The starting design was a nanobody modelled against the ribonuclease P protein component of Campylobacter, resting on a surface of helices and strands through all three complementarity-determining regions (CDRs) and part of its framework.

Target sequence: MKINKFDSISDAKEFSRVYQNAKKWHCDLAIVYFLESDTSRFAAVASKKIGKAVVRNRVKRVFRAAFSTLSSELKNGIYIFIAKSGADKVPFDKICKNFKWALKRMDSIKQ

Starting nanobody sequence: QWQLVESGGGLVQAGGSLRLSCTASGRTNGYYTDGWYRQTAGNEREWVAFISRGGNTTYADSVKGRFTISRDNAKNTVYLQMNSLKPEDTAVYYCARHVINREDYGETSYWGQGTPVTVSS

Modelled complex:
Amino acid sequence: MKINKFDSISDAKEFSRVYQNAKKWHCDLAIVYFLESDTSRFAAVASKKIGKAVVRNRVKRVFRAAFSTLSSELKNGIYIFIAKSGADKVPFDKICKNFKWALKRMDSIKQ
Amino acid sequence: QWQLVESGGGLVQAGGSLRLSCTASGRTNGYYTDGWYRQTAGNEREWVAFISRGGNTTYADSVKGRFTISRDNAKNTVYLQMNSLKPEDTAVYYCARHVINREDYGETSYWGQGTPVTVSS
């Protein structure tokens, strides 16, 4: 899996634009935002509700890895995944399946 | 803090239409998405539709093509236009405002009291 053009989200204005305009979906692990755009970006977010910084950073890394497994199938646009409580305890393969299901439902998969 | 008030529910025959309204009052300290949910007795609340502040929408498969969520930002009101109603659409309909806190990115949801919809065959 190589080809992905998803950069990080670099500023508060871009976060604000996505949160205010994007499609939203709740899955078991995350709240997912998707805004179709020529610019492709990704962010994993973990609030203090998830736990201490070590736990939050681990969840973000796992979410990035799961997103990376799907990224070649995705439409261009801006994706934000906000971890829900308990996401730190879910096996990686279930995270990937949950993400794919949510992204299909949001019409995020290329055709 | 947000207060949400639904209106527009009632009794309608199958094939008919209703329009639900949800007026929000209060102040925002974050980013929000509004939604409609429905609930039948003994079951969990079922998501129906979301709309972003900017107007992007998503729908549950069971209502796609029949229901339209919309908003009027000037009136702080969200609508659910329900067409081609079926008896299985009978439920109490709730509007919700889902707010992402700007500082900690936690979500807080504010709910209306619900408005009952009955679709008779």
């Amino acid at each position: 899996m190589k080809i992905n053009k998803f950069d990080s989200i670099s500023d508060a204005k871009e976060f604000s634009r996505v949160y205010q305009n994007a499609k939203k979906w709740h899955c078991d692990l995350a709240i997912v935002y998707f805004l179709e755009s020529d610019t492709s970006r990704f962010a994993a977010v973990a609030s203090k509700k998830i736990g201490k910084a070590v736990v939050r950073n681990r969840v973000k890394r796992v979410f990035r890895a799961a997103f990376s497994t799907l990224s070649s199938e995705l439409k261009n646009g801006i994706y934000i995944f906000i971890a829900k409580s308990g996401a730190d305890k879910v096996p990686f393969d279930k995270i990937c399946k949950n993400f794919k299901w949510a992204l299909k439902r949001m019409d995020s998969i290329k055709q | 803090q947000w207060q949400l008030v639904e209106s527009g529910g009632g009794l309608v025959q199958a094939g008919g239409s209703l329009r639900l309204s949800c007026t929000a009052s209060g102040r925002t300290n974050g980013y929000y998405t509004d939604g409609w949910y429905r609930q039948t007795a003994g079951n969990e609340r079922e998501w129906v539709a979301f709309i972003s502040r900017g107007g992007n929408t998503t729908y549950a498969d069971s209502v796609k093509g029949r229901f339209t969520i919309s908003r009027d930002n000037a009136k702080n009101t969200v609508y659910l236009q329900m067409n081609s109603l079926k008896p299985e659409d009978t439920a109490v309909y709730y509007c919700a405002r889902h707010v992402i806190n700007r500082e900690d990115y936690g979500e807080t949801s504010y709910w209306g009291q619900g408005t009952p919809v009955t679709v008779s065959s």

Residues were numbered sequentially along each chain, not by an antibody scheme. CDR1 and CDR2 lay along the target from Ser16 to His26, while CDR3 reached target Tyr19 and Val45. Binder Trp47 rested on target Trp25, and binder Asp61 and Glu107 formed salt bridges with target Arg105 and Lys24, respectively. All structures were computed, so every effect on binding is a prediction, not a measurement. Each trial made one edit to the parent, the best design up to that point.

In trial 1, our calculations indicated that changing CDR1 threonine 33 to tyrosine strongly disfavored complex formation. The threonine had packed against target Lys24, whereas the variant could not be placed reliably. The ring was probably too bulky for this site, and the edit was dropped.

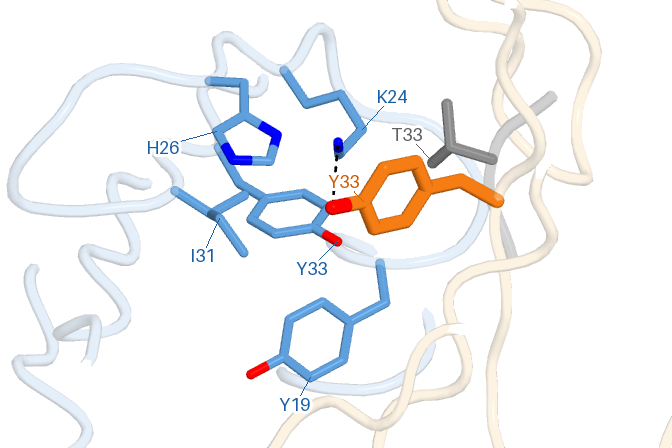
Threonine 33 (gray) to tyrosine (orange), with target Tyr19, Lys24, His26, Ile31 and Tyr33 in blue. The close-ups each come from a single predicted structure, whose polar contacts are dashed; the text follows the consensus of the predictions, so the two can differ.

For threonine 33 to serine in trial 2, predicted binding was lower. Again no dependable binding geometry emerged. Serine keeps the hydroxyl but lacks the methyl group, which may have supported packing against target Lys24. Threonine stayed.

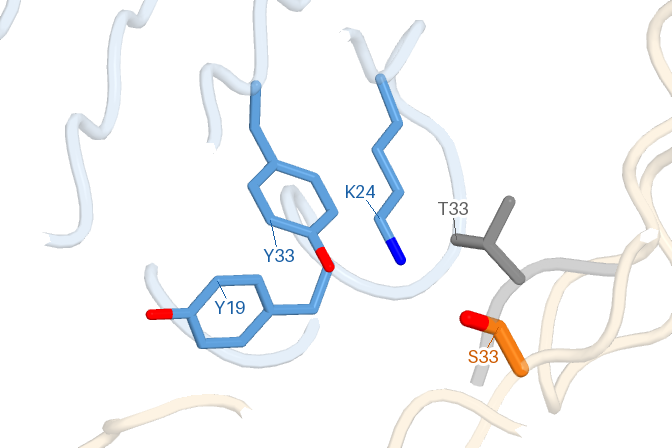
Threonine 33 to serine, with target Tyr19, Lys24 and Tyr33.

Trial 3, CDR2 arginine 53 to glycine, amounted to a neutral change in the model. Packing and a backbone hydrogen bond with target Gln20 dwindled to a marginal contact, and binder Ser52 stopped packing against target Asn21. These contacts seemed dispensable, but the parent was retained.

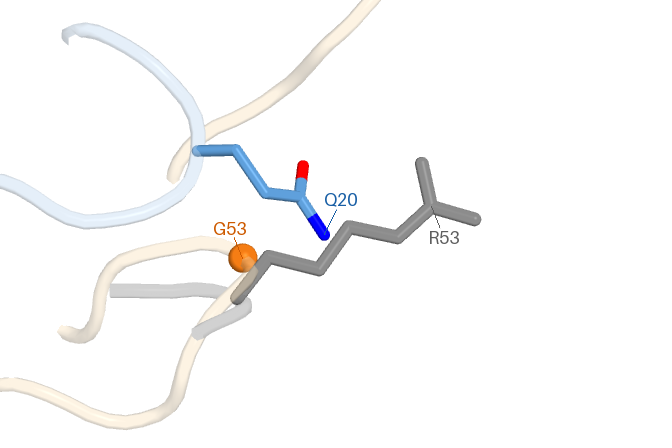
Arginine 53 to glycine, with target Gln20.

Trial 4 changed CDR3 glycine 106 to alanine, and no net effect on binding was predicted. Both residues only grazed target Ser47, so the added methyl apparently found little to engage. Binder Ser52 lost its hydrogen bond to target Gln20. The edit was not kept.

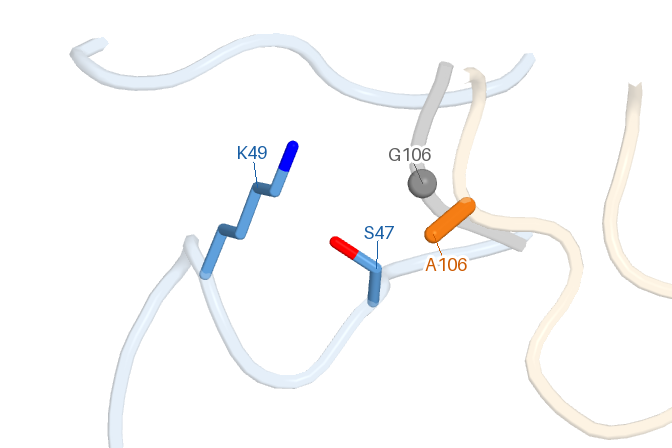
Glycine 106 to alanine, with target Ser47 and Lys49.

In trial 5, calculations indicated that CDR2 glycine 54 to serine favored complex formation. Serine preserved glycine's backbone hydrogen bond with target Gln20, added another to that residue's backbone, and both bonded to and packed against target Asn21. Its small polar side chain plausibly suited this polar helix end. Nearby, binder Thr33, Trp47 and Thr58 gained contacts, while Ser52 and Arg53 lost some. This variant became the parent.

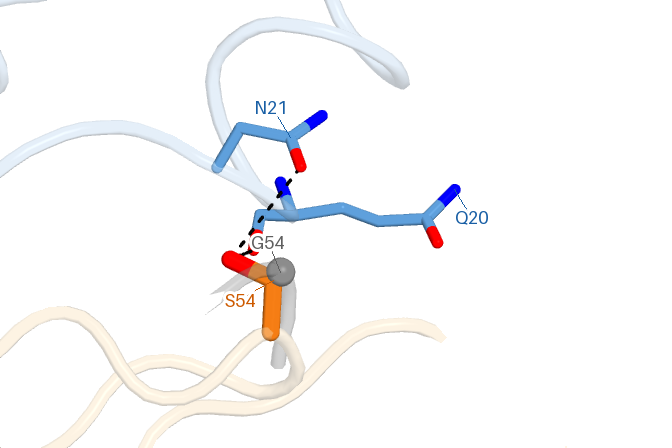
Glycine 54 to serine, with target Gln20 and Asn21.

For threonine 33 to tyrosine on this new parent, in trial 6, predicted binding was much lower. Threonine had by now added a hydrogen bond to its packing against target Lys24, while the tyrosine variant had no reliable placement. It was discarded.

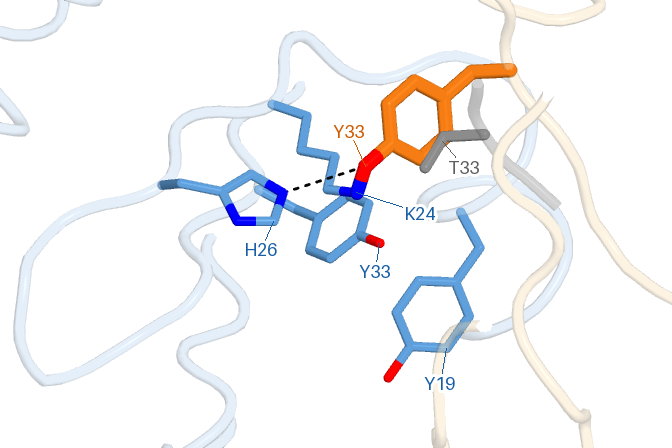
Threonine 33 to tyrosine, with target Tyr19, Lys24, His26 and Tyr33.

Trial 7, CDR2 asparagine 56 to valine, was a predicted improvement. Valine gave up a hydrogen bond to the backbone of target Asn21 but still lay against target Lys23, and binder Ser54 ceased packing on target Asn21. No new contact explained the gain, although a nonpolar group may better suit the hydrocarbon stem of lysine. The edit was carried forward with Ser54.

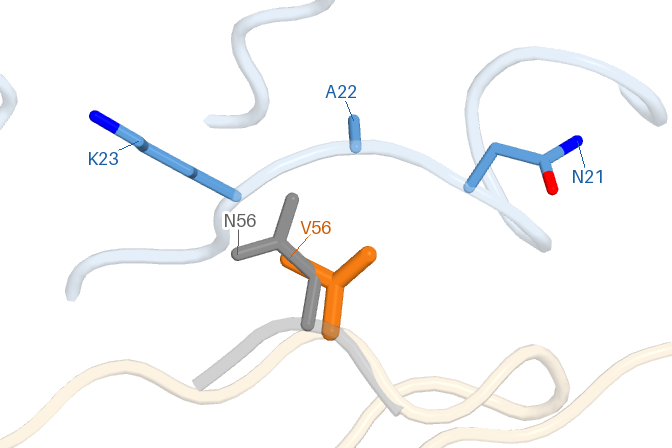
Asparagine 56 to valine, with target Asn21, Ala22 and Lys23.

Trial 8 changed threonine 33 to tyrosine in the updated parent, and a large impairment of computed binding followed. The nanobody shifted, placing the ring against target Tyr19 and Gln20 instead of Lys24. Binder Tyr31 and Phe50 found new partners, but Trp47 left target Trp25 and His26. The ring apparently could not fit the original arrangement, and threonine was retained.

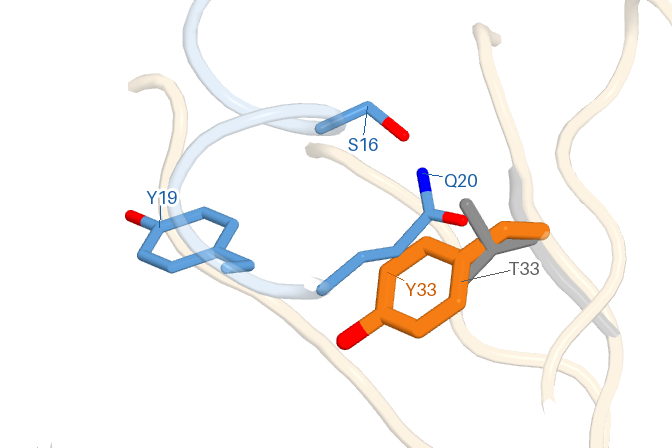
Threonine 33 to tyrosine, with the parent superimposed on the new pose beside target Ser16, Tyr19 and Gln20.

In trial 9, the calculations indicated that CDR1 tyrosine 31 to asparagine favored association. Tyrosine had simply leaned on target Ser16 and Gln20. Asparagine hydrogen-bonded to both and packed against target Ser16 and Tyr19, suggesting that a compact amide matched this partly polar helix face better. The edit joined the parent.

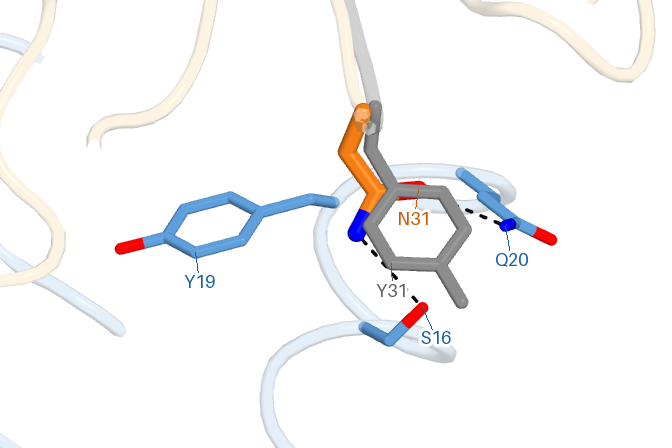
Tyrosine 31 to asparagine, with target Ser16, Tyr19 and Gln20.

For CDR3 tyrosine 105 to asparagine in trial 10, modelled binding was lower. Tyrosine had covered target Ala12, Phe15, Tyr19 and Val45, with its backbone hydrogen-bonded to Tyr19. Asparagine still reached all but Ala12 and also bonded to Tyr19, while binder Glu107 lost contact with target Ile82. A short polar group probably covered this hydrophobic patch less well. Tyrosine stayed.

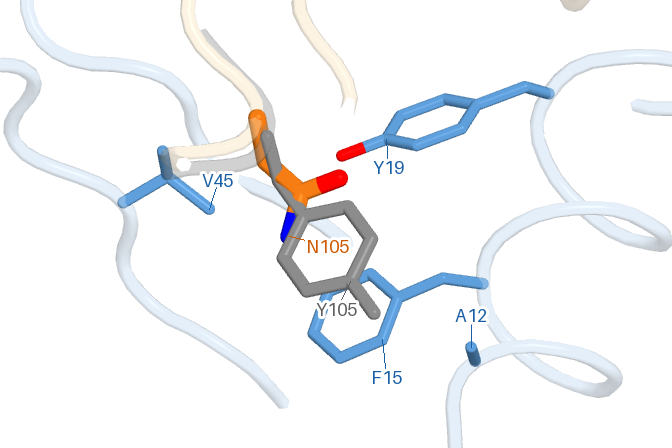
Tyrosine 105 to asparagine, with target Ala12, Phe15, Tyr19 and Val45.

Trial 11, tyrosine 105 to lysine, was computed to be a neutral change. Lysine kept the backbone hydrogen bond and the packing against target Phe15 and Val45, though not against Ala12 or Tyr19. Its long methylene chain may have stood in for the ring. The parent was unchanged.

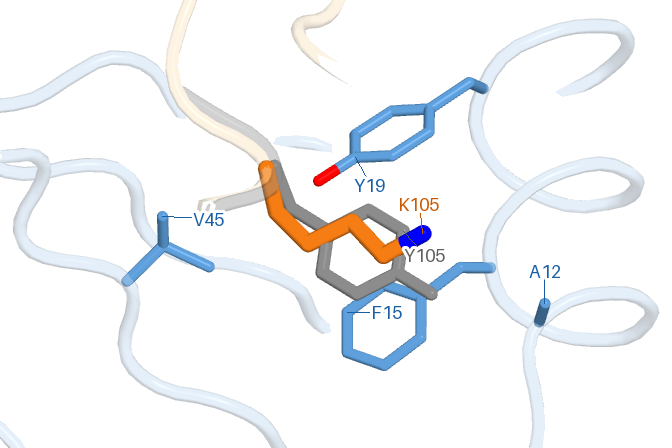
Tyrosine 105 to lysine, with target Ala12, Phe15, Tyr19 and Val45.

Trial 12 changed arginine 53 to glutamate, with no net effect on predicted binding. Glutamate packed against target Gln20, which arginine only brushed in this parent, but binder Asn31 lost its hydrogen bond to that residue. Charge here seemed to matter little, and arginine was kept.

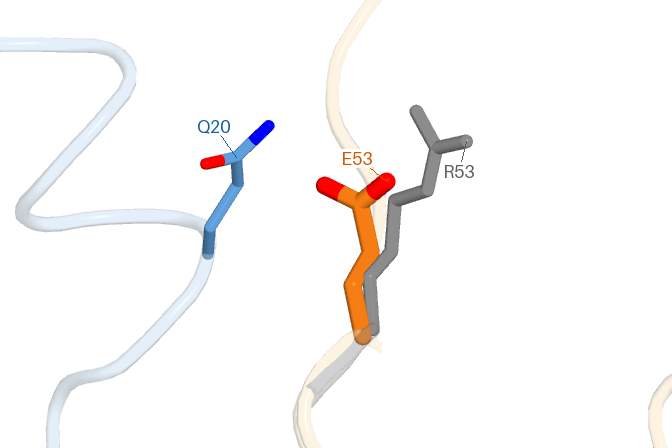
Arginine 53 to glutamate, with target Gln20.

In trial 13, our calculations indicated that glycine 106 to serine was neutral toward complex formation. Glycine had skimmed target Val45, Ser47 and Ile82, whereas serine settled against Ser47. That gain was perhaps offset as binder Asp104 lost contacts with target Ser47 and Lys48, and binder Glu107 its hydrogen bond to target Lys49. Glycine remained.

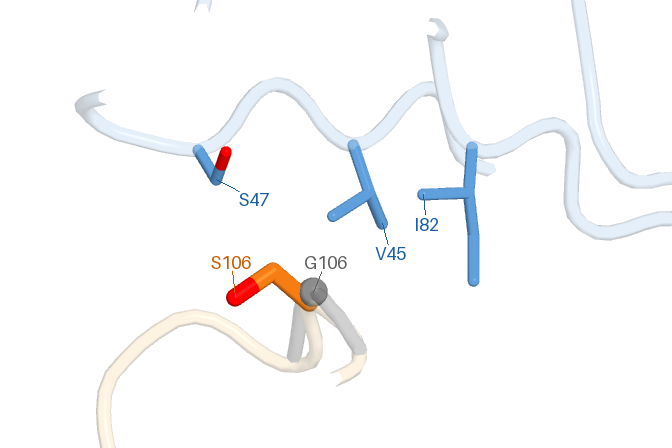
Glycine 106 to serine, with target Val45, Ser47 and Ile82.

For tyrosine 105 to arginine in trial 14, predicted binding held steady. Of tyrosine's contacts, only packing against target Phe15 and Val45 survived, suggesting that a long side chain could suffice even without the hydrogen bond to target Tyr19. The edit was not adopted.

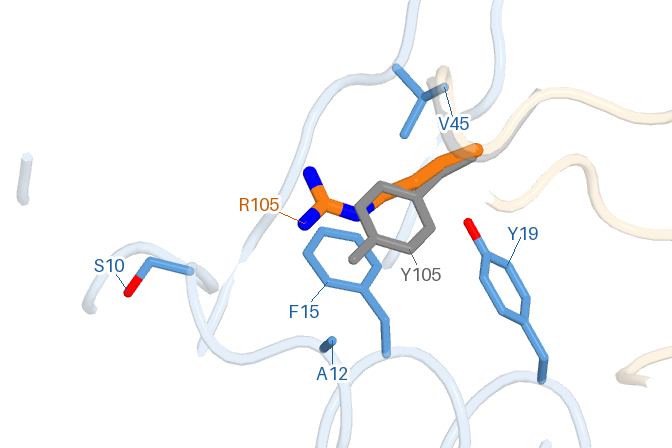
Tyrosine 105 to arginine, with target Ser10, Ala12, Phe15, Tyr19 and Val45.

Trial 15, CDR2 threonine 58 to aspartate, was a large predicted setback. Threonine had packed against target Lys23 and Lys24 and hydrogen-bonded to the Lys24 backbone. Aspartate made no lasting contact, and binder Phe50 and Val56 also lost packing along this strand. Close fit seemed to matter more than a negative charge near the lysines, and the edit was rejected.

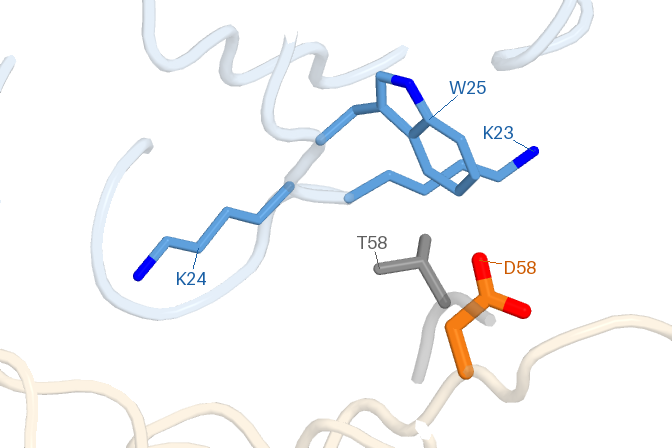
Threonine 58 to aspartate, with target Lys23, Lys24 and Trp25.

Trial 16 changed tyrosine 105 to isoleucine, and modelled binding was severely impaired. Of tyrosine's partners, only target Val45 remained, and binder Phe50 and Glu107 lost packing against target Trp25 and Ile82, respectively. Though hydrophobic, the short, branched side chain apparently could not reach target Phe15. The parent stood.

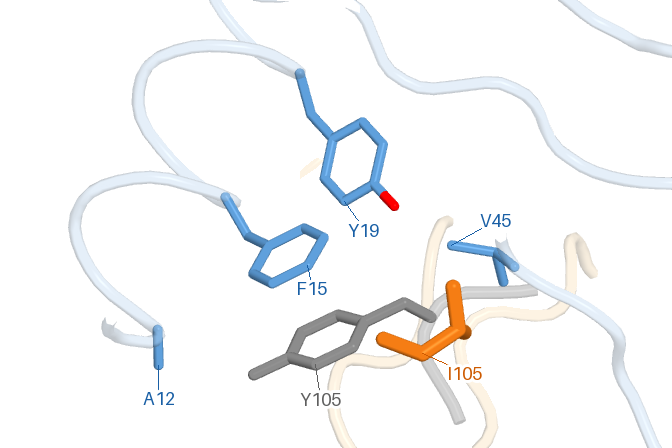
Tyrosine 105 to isoleucine, with target Ala12, Phe15, Tyr19 and Val45.

In trial 17, calculations indicated that framework phenylalanine 50 to tyrosine disfavored complex formation. The ring stayed against target Lys24 and His26 but lost Trp25, possibly because it had to move to accommodate the hydroxyl. Phenylalanine was kept.

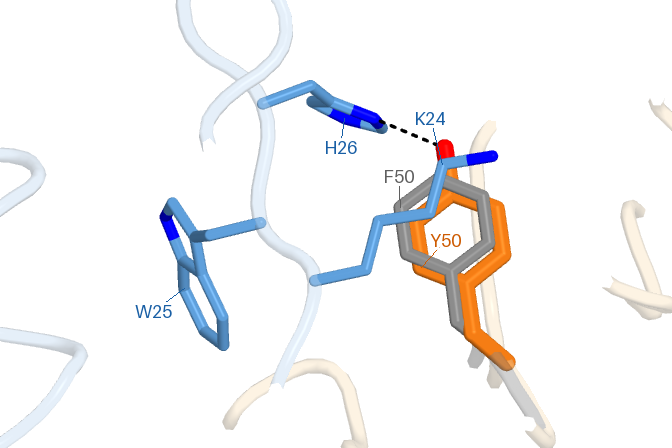
Phenylalanine 50 to tyrosine, with target Lys24, Trp25 and His26.

The best design overall came from trial 9 and combined glycine 54 to serine, asparagine 56 to valine and tyrosine 31 to asparagine. Its interface was confidently modelled, and its predicted binding was far better than that of the starting design.

Final nanobody sequence: QWQLVESGGGLVQAGGSLRLSCTASGRTNGNYTDGWYRQTAGNEREWVAFISRSGVTTYADSVKGRFTISRDNAKNTVYLQMNSLKPEDTAVYYCARHVINREDYGETSYWGQGTPVTVSS

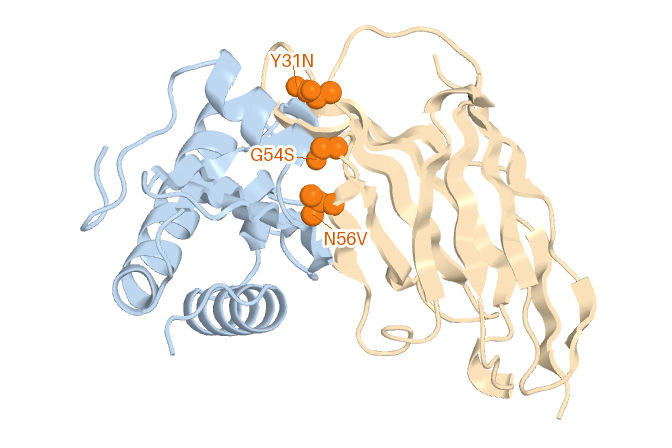
The whole final complex, with the target pale blue, the binder pale orange and the side chains that differ from the start as orange spheres.

Taken together, the predictions favored a binder fitted closely to the target strand from Lys23 to His26, using threonines at binder positions 33 and 58, valine at 56 and phenylalanine at 50. Against target Ser16, Gln20 and Asn21, they favored compact hydrogen-bonding residues, namely binder Asn31 and Ser54. The patch around target Phe15 and Val45 appeared to need a long side chain at binder position 105, where tyrosine, lysine and arginine served comparably. Binder Trp47 and the salt bridges from Asp61 and Glu107 remained in the interface but were not tested, while positions 53 and 106 tolerated the edits tried without benefit. The models argued against tyrosine or serine at 33, aspartate at 58, tyrosine at 50, and the shorter asparagine or isoleucine at 105.